An arginine in a loop was the most distinctive residue of this site, a positive charge lying between an acidic helix and a strand of alanines, leucine and valine. The target was a DUF6950 family protein from Caulobacteraceae, possibly a single domain of it, and the binder was a nanobody. All structures and binding outcomes here came from prediction, and none was measured.

Target sequence: MLDRFLEEATARRFRDGEWDCQLFPAEWVLRVTGLDPAAEWRGRYSTALGRERILKRGGGPLAVMTKGAESVGLQRTSEPKRGDIGLIRVGGRHYGAVCLGGLWAVATSKGLAAVKPDEVERAWGGAAWLSS

Starting nanobody: QVQLVESGGGLVQPGGSLRLSCVDSRSFSGLYVSNWYRQAPGKERELVAALLSFFQAEYADSVKGRFTISRDNAKNTVYLQMRDLKPEDTAVYYCNLGSLITRTSRPWGQGTQVTVSS

Predicted starting complex, target first:
């Protein structure tokens, strides 16, 4: 399931409010669980400034992602594995991301990319929902 | 069968430069780690450089600051720019592409010989 999701994501175009660095991991969780961790804010912005305003009003990217992950029953993990989601930092910027193992997938304005994070600020998973 | 083709090697004096190329017959679309390895006679193949994304690369300590890995997706080509070459850089150089989605890699090519000799 993850392999197909990632393959489809390589063809997606970055668009704030539809497919962006915050919505990318939410779409994976939605695919797996049928529950949208971004339901309260998906589509409520269409620019980078609008996205930042939503994040700021929600208490920052960590608070927004934490609320979304908890709303669909994901649990915090200190040992993220392939298919878990997280908030990572690269070059002073935060990204919502999907764990690939040692690297993390992120949606960027240049498309889907894999990165080695400077820090994994927080990660969430549901081991039973990702196992096969 | 998809095949990686390395080129650009040759005989060069110490302190010289070479740019190696690695061409793949298929598109580089998707998430790939692009790697260069080298193998000197009587030694095991060792990782020299890895391009993790369009802006993140890692290097073996022995080549850091002298070698630069890059990729041109429009040309389906991975490069290794080598500067300040030393006799210990003498080896056959191989490129490798590993998919982060399928976790498979392309078959090895024949490599390209780099010889650094005065």
């Amino acid at each position: 399931m993850l392999d197909r999701f990632l393959e489809e994501a390589t063809a997606r175009r970055f668009r704030d409010g539809e497919w962006d660095c915050q919505l990318f991991p939410a779409e994976w969780v939605l695919r797996v669980t049928g529950l949208d961790p971004a339901a309260e804010w998906r589509g409520r912005y269409s620019t980078a400034l609008g996205r930042e305003r939503i994040l700021k009003r929600g208490g920052g990217p960590l608070a927004v992602m934490t609320k979304g992950a908890e709303s669909v029953g994901l649990q915090r993990t200190s040992e993220p594995k392939r298919g878990d989601i997280g908030l990572i930092r690269v070059g002073g910027r935060h990204y919502g991301a999907v764990c690939l193992g040692g690297l993390w997938a992120v949606a960027t304005s240049k498309g889907l990319a894999a990165v080695k994070p400077d820090e994994v600020e927080r990660a969430w998973g549901g081991a039973a929902w990702l196992s096969s | 069968q998809v095949q990686l083709v390395e080129s650009g090697g040759g005989l060069v004096q110490p302190g010289g430069s070479l740019r190696l190329s690695c061409v793949d017959s298929r598109s580089f679309s998707g998430l790939y780690v692009s790697n260069w390895y080298r193998q000197a006679p009587g030694k095991e193949r060792e990782l020299v450089a890895a391009l993790l994304s369009f802006f993140q690369a890692e290097y073996a300590d022995s080549v850091k600051g002298r070698f630069t890995i890059s990729r041109d997706n429009a040309k389906n080509t991975v490069y290794l720019q080598m500067r300040d070459l030393k006799p210990e850089d003498t080896a056959v150089y191989y490129c490798n592409l590993g998919s982060l989605i399928t976790r498979t890699s392309r078959p090895w090519g024949q490599g390209t010989q780099v010889t650094v000799s005065s």

Numbering runs sequentially along each chain, without an antibody scheme. In the starting model, the binder's CDR1 and CDR2 lay along the target strand from Leu112 to Val115, while CDR3 met the helix and that arginine, Arg82. Mutations always refer to the binder, and each variant was built on the incumbent, the best design so far.

## Variant 1: CDR2 and CDR3

Relative to the starting design, F54H+F55L+T102R strengthened the predicted association. Binder Phe54 had rested against target Lys110 and Ala113; histidine kept Lys110 and used its polar ring to hydrogen-bond to Thr108. Leu55 covered target Ala113 as well as Val115, and binder Ser53 settled onto Ala113 and Ala114. In CDR3, Thr102 had only grazed target Asp3, whereas the longer, positive arginine formed a salt bridge with Glu7. Any of these could have helped, and all three mutations were carried forward.

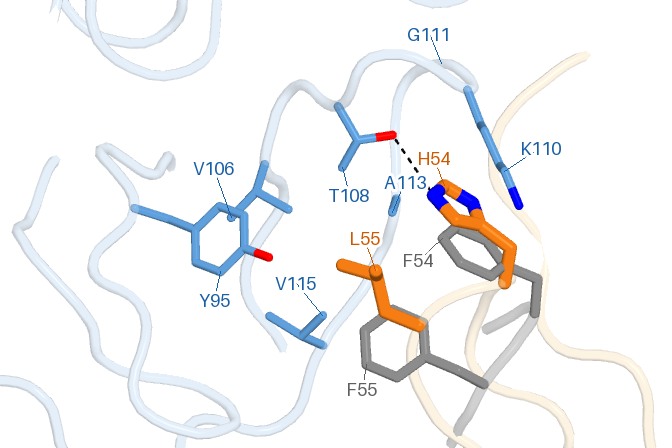
F54H and F55L with target Thr108, Lys110, Ala113 and Val115; in the close-ups, old side chains are gray, new ones orange and target residues blue. Dashes in these pictures mark polar contacts in a single prediction; the text counts only contacts that most of the models share.

## Variant 2: CDR2

The predicted effect of H54P+L55F+A57S on binding was strongly unfavorable. Binder positions 54 and 55 both lost their hold, and Ser53 left the target strand; Leu52 gained contact with target Lys116, while position 57 stayed unengaged. Phenylalanine at 55 had packed in the starting design, so I suspected the proline, which lacks histidine's polar ring and restricts the backbone.

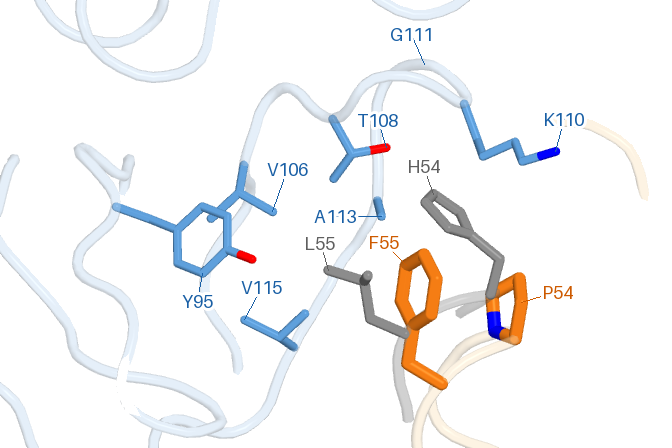
L55F and H54P with target Thr108, Lys110, Ala113 and Val115.

## Variant 3: CDR1 and CDR3

In the G30S+L31Y+L100F variant, predicted recognition was far poorer than in the incumbent. Binder Leu31 had packed on target Leu112, Ala113 and Ala114, but tyrosine lay against Thr10 instead. Binder Phe100 took over that strand patch, giving up target Leu103 and the backbone hydrogen bond to Arg82. Ser30 only brushed target Leu112. The aromatic rings seemed too bulky for the places the leucines had filled.

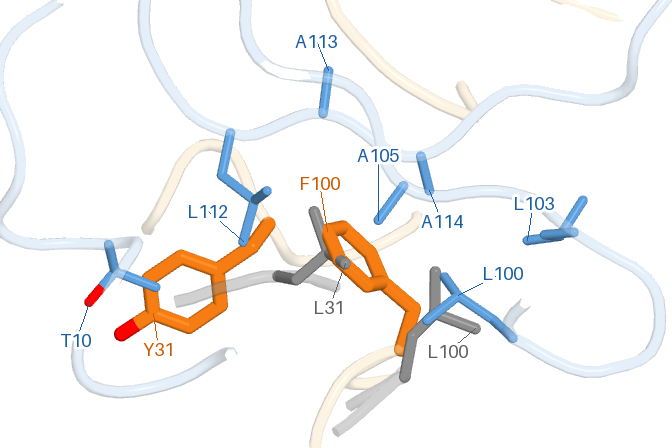
L100F and L31Y with target Thr10, Leu100, Leu103 and Leu112 to Ala114.

## Variant 4: CDR2 and CDR3

The L52Y+L55I+L100T form was modelled to grip the target much less tightly. Binder Tyr52 packed on target Leu103 and Lys116, which leucine had only skimmed, but Ile55 lost Ala113. Binder Thr100 kept the backbone hydrogen bond to Arg82 yet no longer packed on target Leu100 and Leu103. Losing that hydrophobic cover plausibly outweighed the tyrosine's gain.

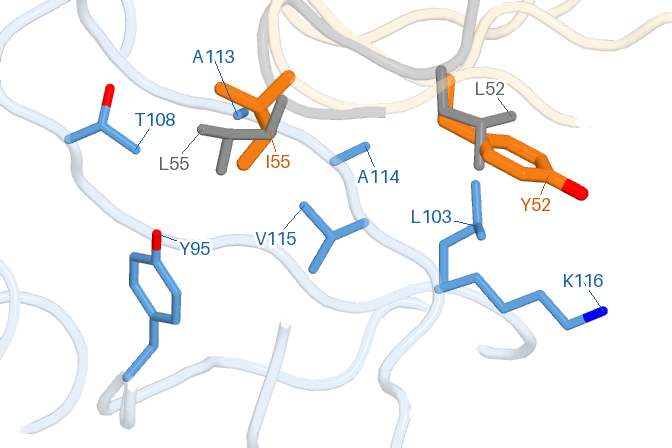
L55I and L52Y with target Leu103 and Ala113 to Lys116.

## Variant 5: CDR3

Predicted affinity for R103L stayed about the same. Binder Arg103 had packed against target Arg82 despite their like charges, and leucine kept the packing without the charge. That repulsion apparently cost little, or its removal was offset by something else. The incumbent kept its arginine.

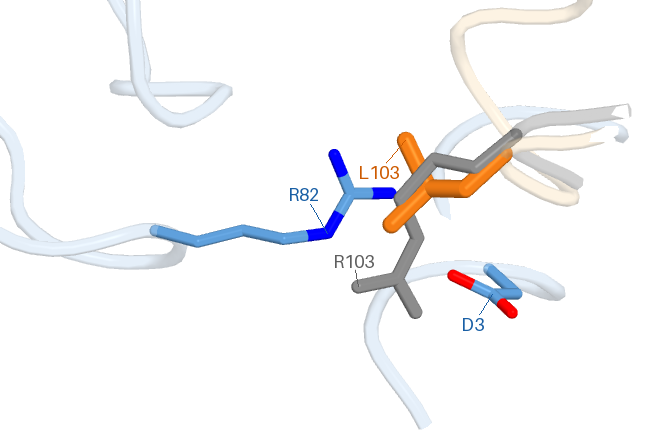
R103L with target Asp3 and Arg82.

## Variant 6: CDR2 and CDR3

When S53T+E58Q+R103D was applied, predicted binding went down sharply. The complex could not be placed reliably, leaving only the old contacts to reason from. Binder Ser53 had sat against target Ala113 and Ala114, hydrogen-bonding to the Ala114 backbone, where an extra methyl might crowd it. Gln58 could not preserve glutamate's salt bridge to target Lys116. Asp103 offered a charge complementary to Arg82, but did not rescue the combination.

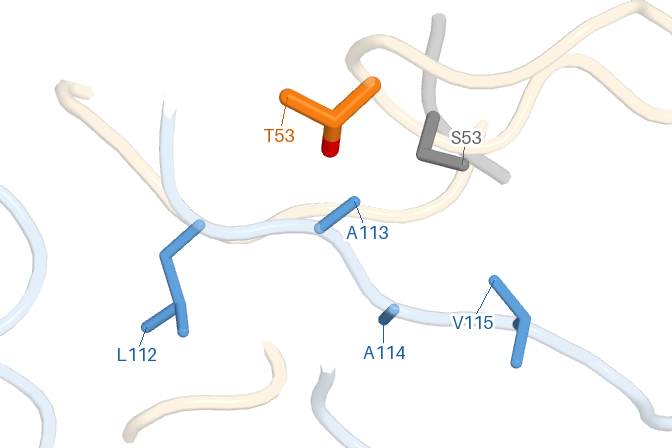
S53T with target Leu112 to Val115.

## Variant 7: CDR2 and CDR3

Relative to the incumbent, L52M+L55Q+I101L greatly weakened the predicted association. No trustworthy pose emerged. Binder position 52 had been peripheral, but glutamine at 55 replaced a leucine covering nonpolar target Ala113 and Val115. Binder Ile101 had fitted against target Asp3, Leu6 and Glu7, and even its isomer might fit differently. I could not separate these effects.

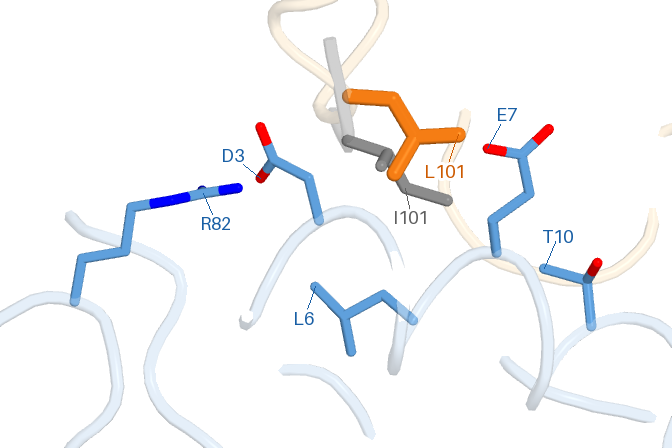
I101L with target Asp3, Leu6, Glu7, Thr10 and Arg82.

## Variant 8: Around the loops

The computed effect of S29R+A57S+S105T on binding was favorable. None of these binder positions held a steady target contact before or after, so the contacts did not explain the gain. All three mutations entered the incumbent, including the A57S seen in variant 2.

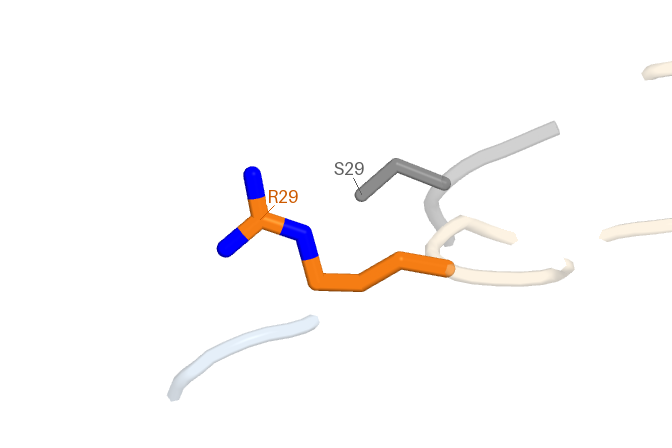
S29R, with no target residue close enough to draw.

## Variant 9: All three loops

In the Y32L+H54P+G98E variant, predicted recognition was poorer than in the incumbent. Binder positions 32 and 98 remained off the target. Proline at 54 again lost the Thr108 hydrogen bond and the Lys110 packing, and neighboring binder Leu55 slipped off target Ala113. The repeated loss pointed to the proline, although the other mutations may have contributed.

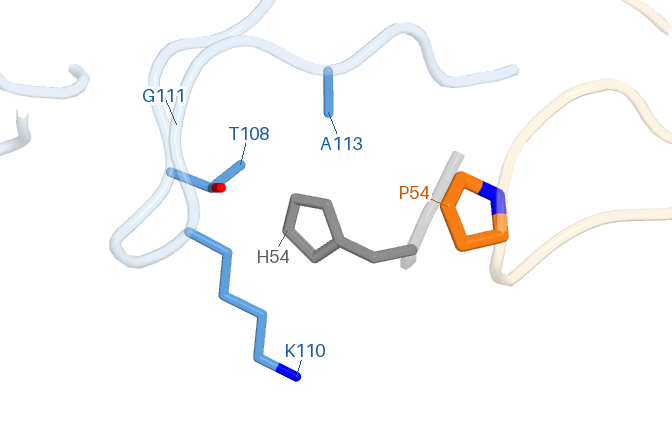
H54P with target Thr108, Lys110, Gly111 and Ala113.

## Variant 10: CDR1

The S34L form was predicted to grip the target more tightly. Neither serine nor leucine made a lasting target contact. The larger hydrophobic side chain may have supported the binder's own loops, but that was conjecture. Leu34 was carried forward.

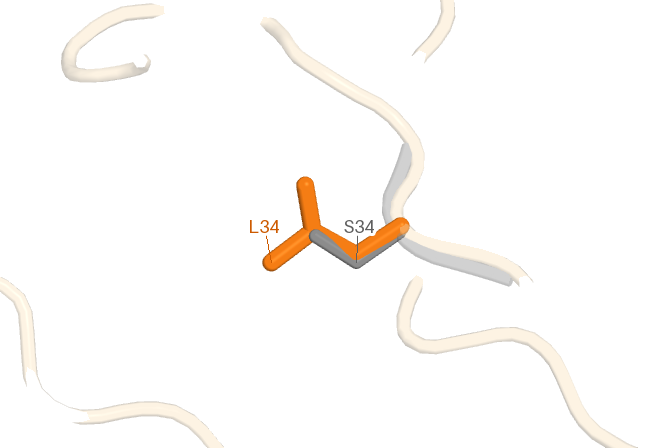
S34L, with no target residue near enough to show.

## Variant 11: All three loops

Predicted affinity for G30D+L52F+S53V+R102K fell steeply. The model found no dependable arrangement. In the incumbent, binder Gly30 and Arg102 only grazed the target helix, while Leu52 now packed on target Leu103. Valine at 53 removed the hydroxyl and added bulk where serine had hydrogen-bonded to the target's Ala114 backbone. That made it a reasonable suspect, though not an isolated one.

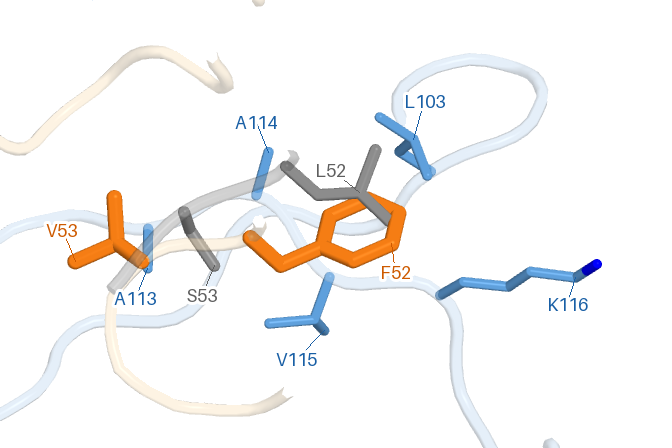
L52F and S53V with target Leu103 and Ala113 to Lys116.

## Variant 12: All three loops

With L31I+E58D+I101R applied, predicted binding dropped a long way. The pose was too uncertain to read. Isoleucine changed the shape of binder Leu31, which had fitted the target strand, and aspartate shortened the reach from position 58 to target Lys116. Arginine at 101 might have suited target Asp3 and Glu7, but it also put a charge near Leu6 and Arg82.

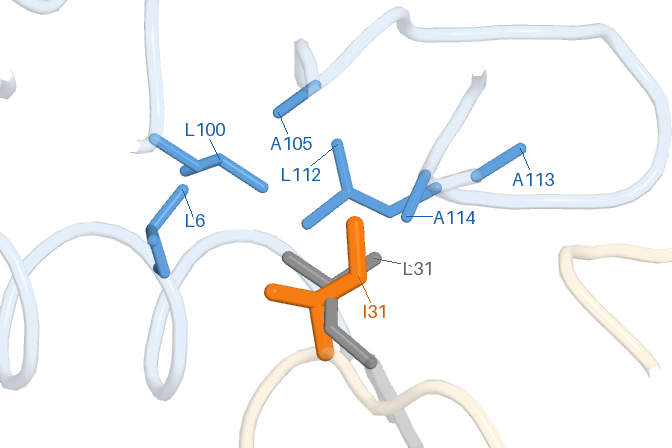
L31I with target Leu6, Leu100, Ala105 and Leu112 to Ala114.

## Variant 13: CDR2 and CDR3

Compared with the incumbent, L55F+L100W+R103K severely weakened the modelled association. No reliable complex resulted. Lysine preserved the charge beside target Arg82, and phenylalanine restored the starting residue over Val115. Tryptophan was the most drastic change, probably too large for the space binder Leu100 had filled against target Leu100 and Leu103.

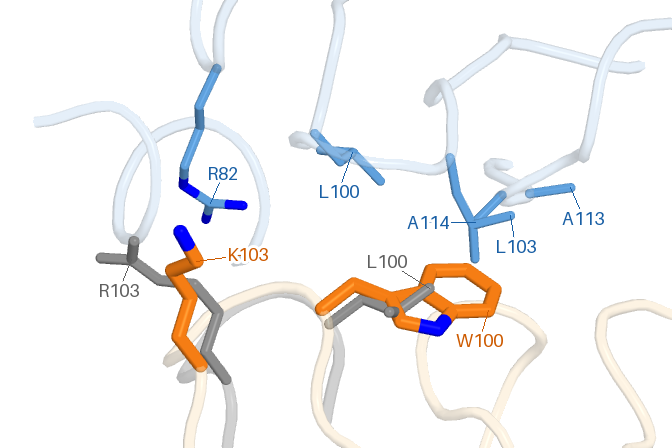
L100W and R103K with target Arg82, Leu100, Leu103, Ala113 and Ala114.

## Variant 14: CDR1

The predicted effect of Y32K on binding was unfavorable. Neither residue engaged the target steadily, so the interface offered no explanation. The tyrosine may have helped shape the loop carrying binder Leu31, an idea consistent with variant 9.

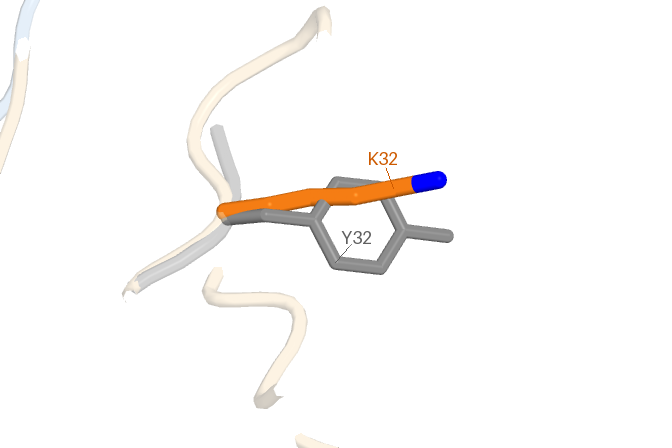
Y32K, with no target residue within drawing range.

## Variant 15: All three loops

In the V33L+Q56I+I101D variant, computed recognition was much poorer than in the incumbent. The binder had no well-determined position. Its Val33 had only brushed target Leu103, but Gln56 had packed on Val115 and Lys116 and hydrogen-bonded to the Lys116 backbone, which an isoleucine side chain cannot do. Aspartate at 101 would have replaced hydrophobic packing with a negative charge beside target Asp3 and Glu7, a likely repulsion.

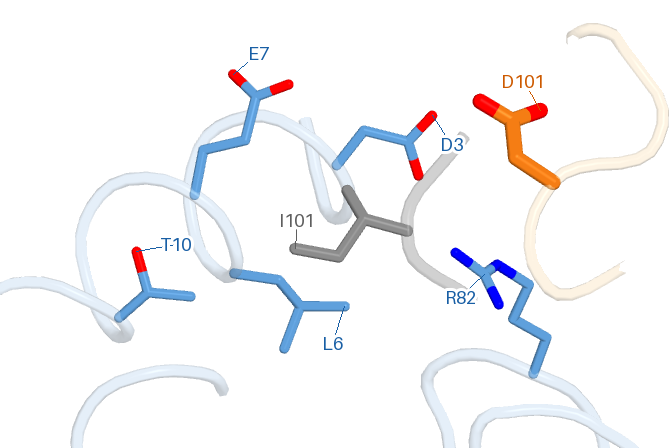
I101D, laid onto the earlier design's pose, with target Asp3, Leu6, Glu7, Thr10 and Arg82.

## Variant 16: CDR2 and CDR3

The L55A+I101M+R103T form was predicted to hold the target far less tightly. Its placement was again uncertain. Alanine would have covered less of target Ala113 and Val115, and methionine traded isoleucine's compact branch against the helix for a flexible chain. Threonine shortened the side chain facing target Arg82, though variant 5 had suggested some tolerance there.

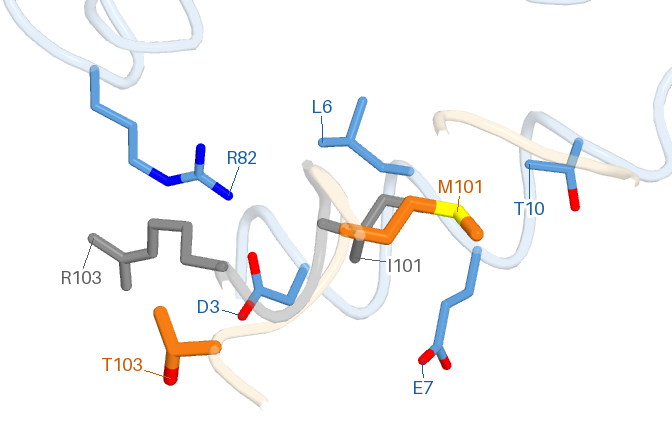
I101M and R103T with target Asp3, Leu6, Glu7, Thr10 and Arg82.

## Variant 17: CDR1 and CDR3

Predicted affinity for F28I+G30D+G98E+S99D went up. Binder Gly30 had merely grazed target Thr10, whereas Asp30 packed on Gly111 and Leu112 and hydrogen-bonded to the Leu112 backbone. Binder Leu31 also gained target Ala105, while positions 28, 98 and 99 stayed clear of the target. Asp30 offered the most visible explanation, but was not tested alone. All four mutations were kept, although G30D and G98E had each appeared in a losing combination.

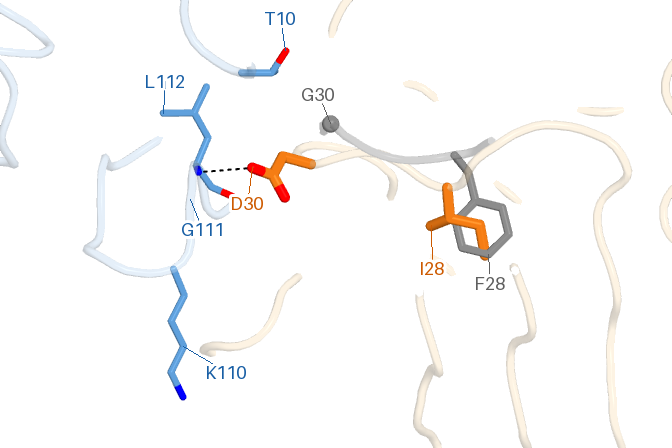
G30D and F28I with target Thr10, Lys110, Gly111 and Leu112.

## What the target wanted

Variant 17 was the best design, with a confidently modelled interface and predicted binding far better than at the start. It combined the mutations of variants 1, 8, 10 and 17.

Final nanobody: QVQLVESGGGLVQPGGSLRLSCVDSRSIRDLYVLNWYRQAPGKERELVAALLSHLQSEYADSVKGRFTISRDNAKNTVYLQMRDLKPEDTAVYYCNLEDLIRRTTRPWGQGTQVTVSS

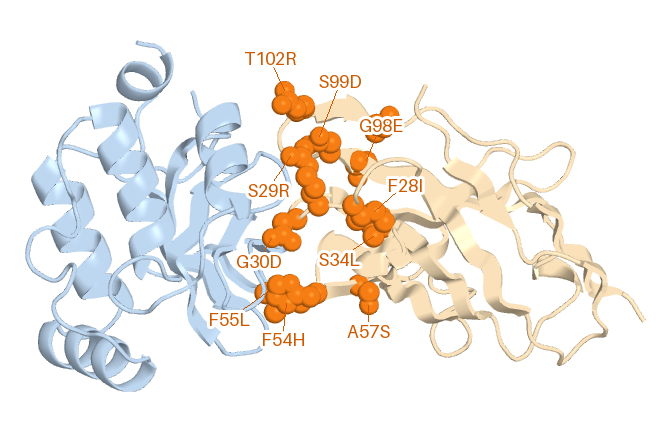
The final complex, with the target pale blue, the binder pale orange and side chains that differ from the start as orange spheres.

The predictions favored medium-sized aliphatic side chains on the target's nonpolar patches. Binder Leu31 and Leu55 covered the Leu112 to Val115 strand, Leu52 and Leu100 met target Leu103, and Ile101 fitted the helix at Leu6.

Around these, the models favored polar residues. Binder Asp30, Ser53 and Gln56 hydrogen-bonded to the target backbone at Leu112, Ala114 and Lys116, and His54 to Thr108, while the backbone of binder positions 100 and 101 held target Arg82. Binder Glu58 paired with target Lys116, and both Arg102 and Arg29, which initially had no partner, ended in salt bridges with target Glu7. Binder position 103 accepted arginine or leucine.

The predictions argued against proline at binder position 54, aromatics at 31 or 100, branching at 53, and replacing Ile101 or Glu58, although all of this evidence came from combined mutations. Single mutations showed that residues off the interface also mattered: the models preferred leucine to serine at 34, and tyrosine to lysine at 32.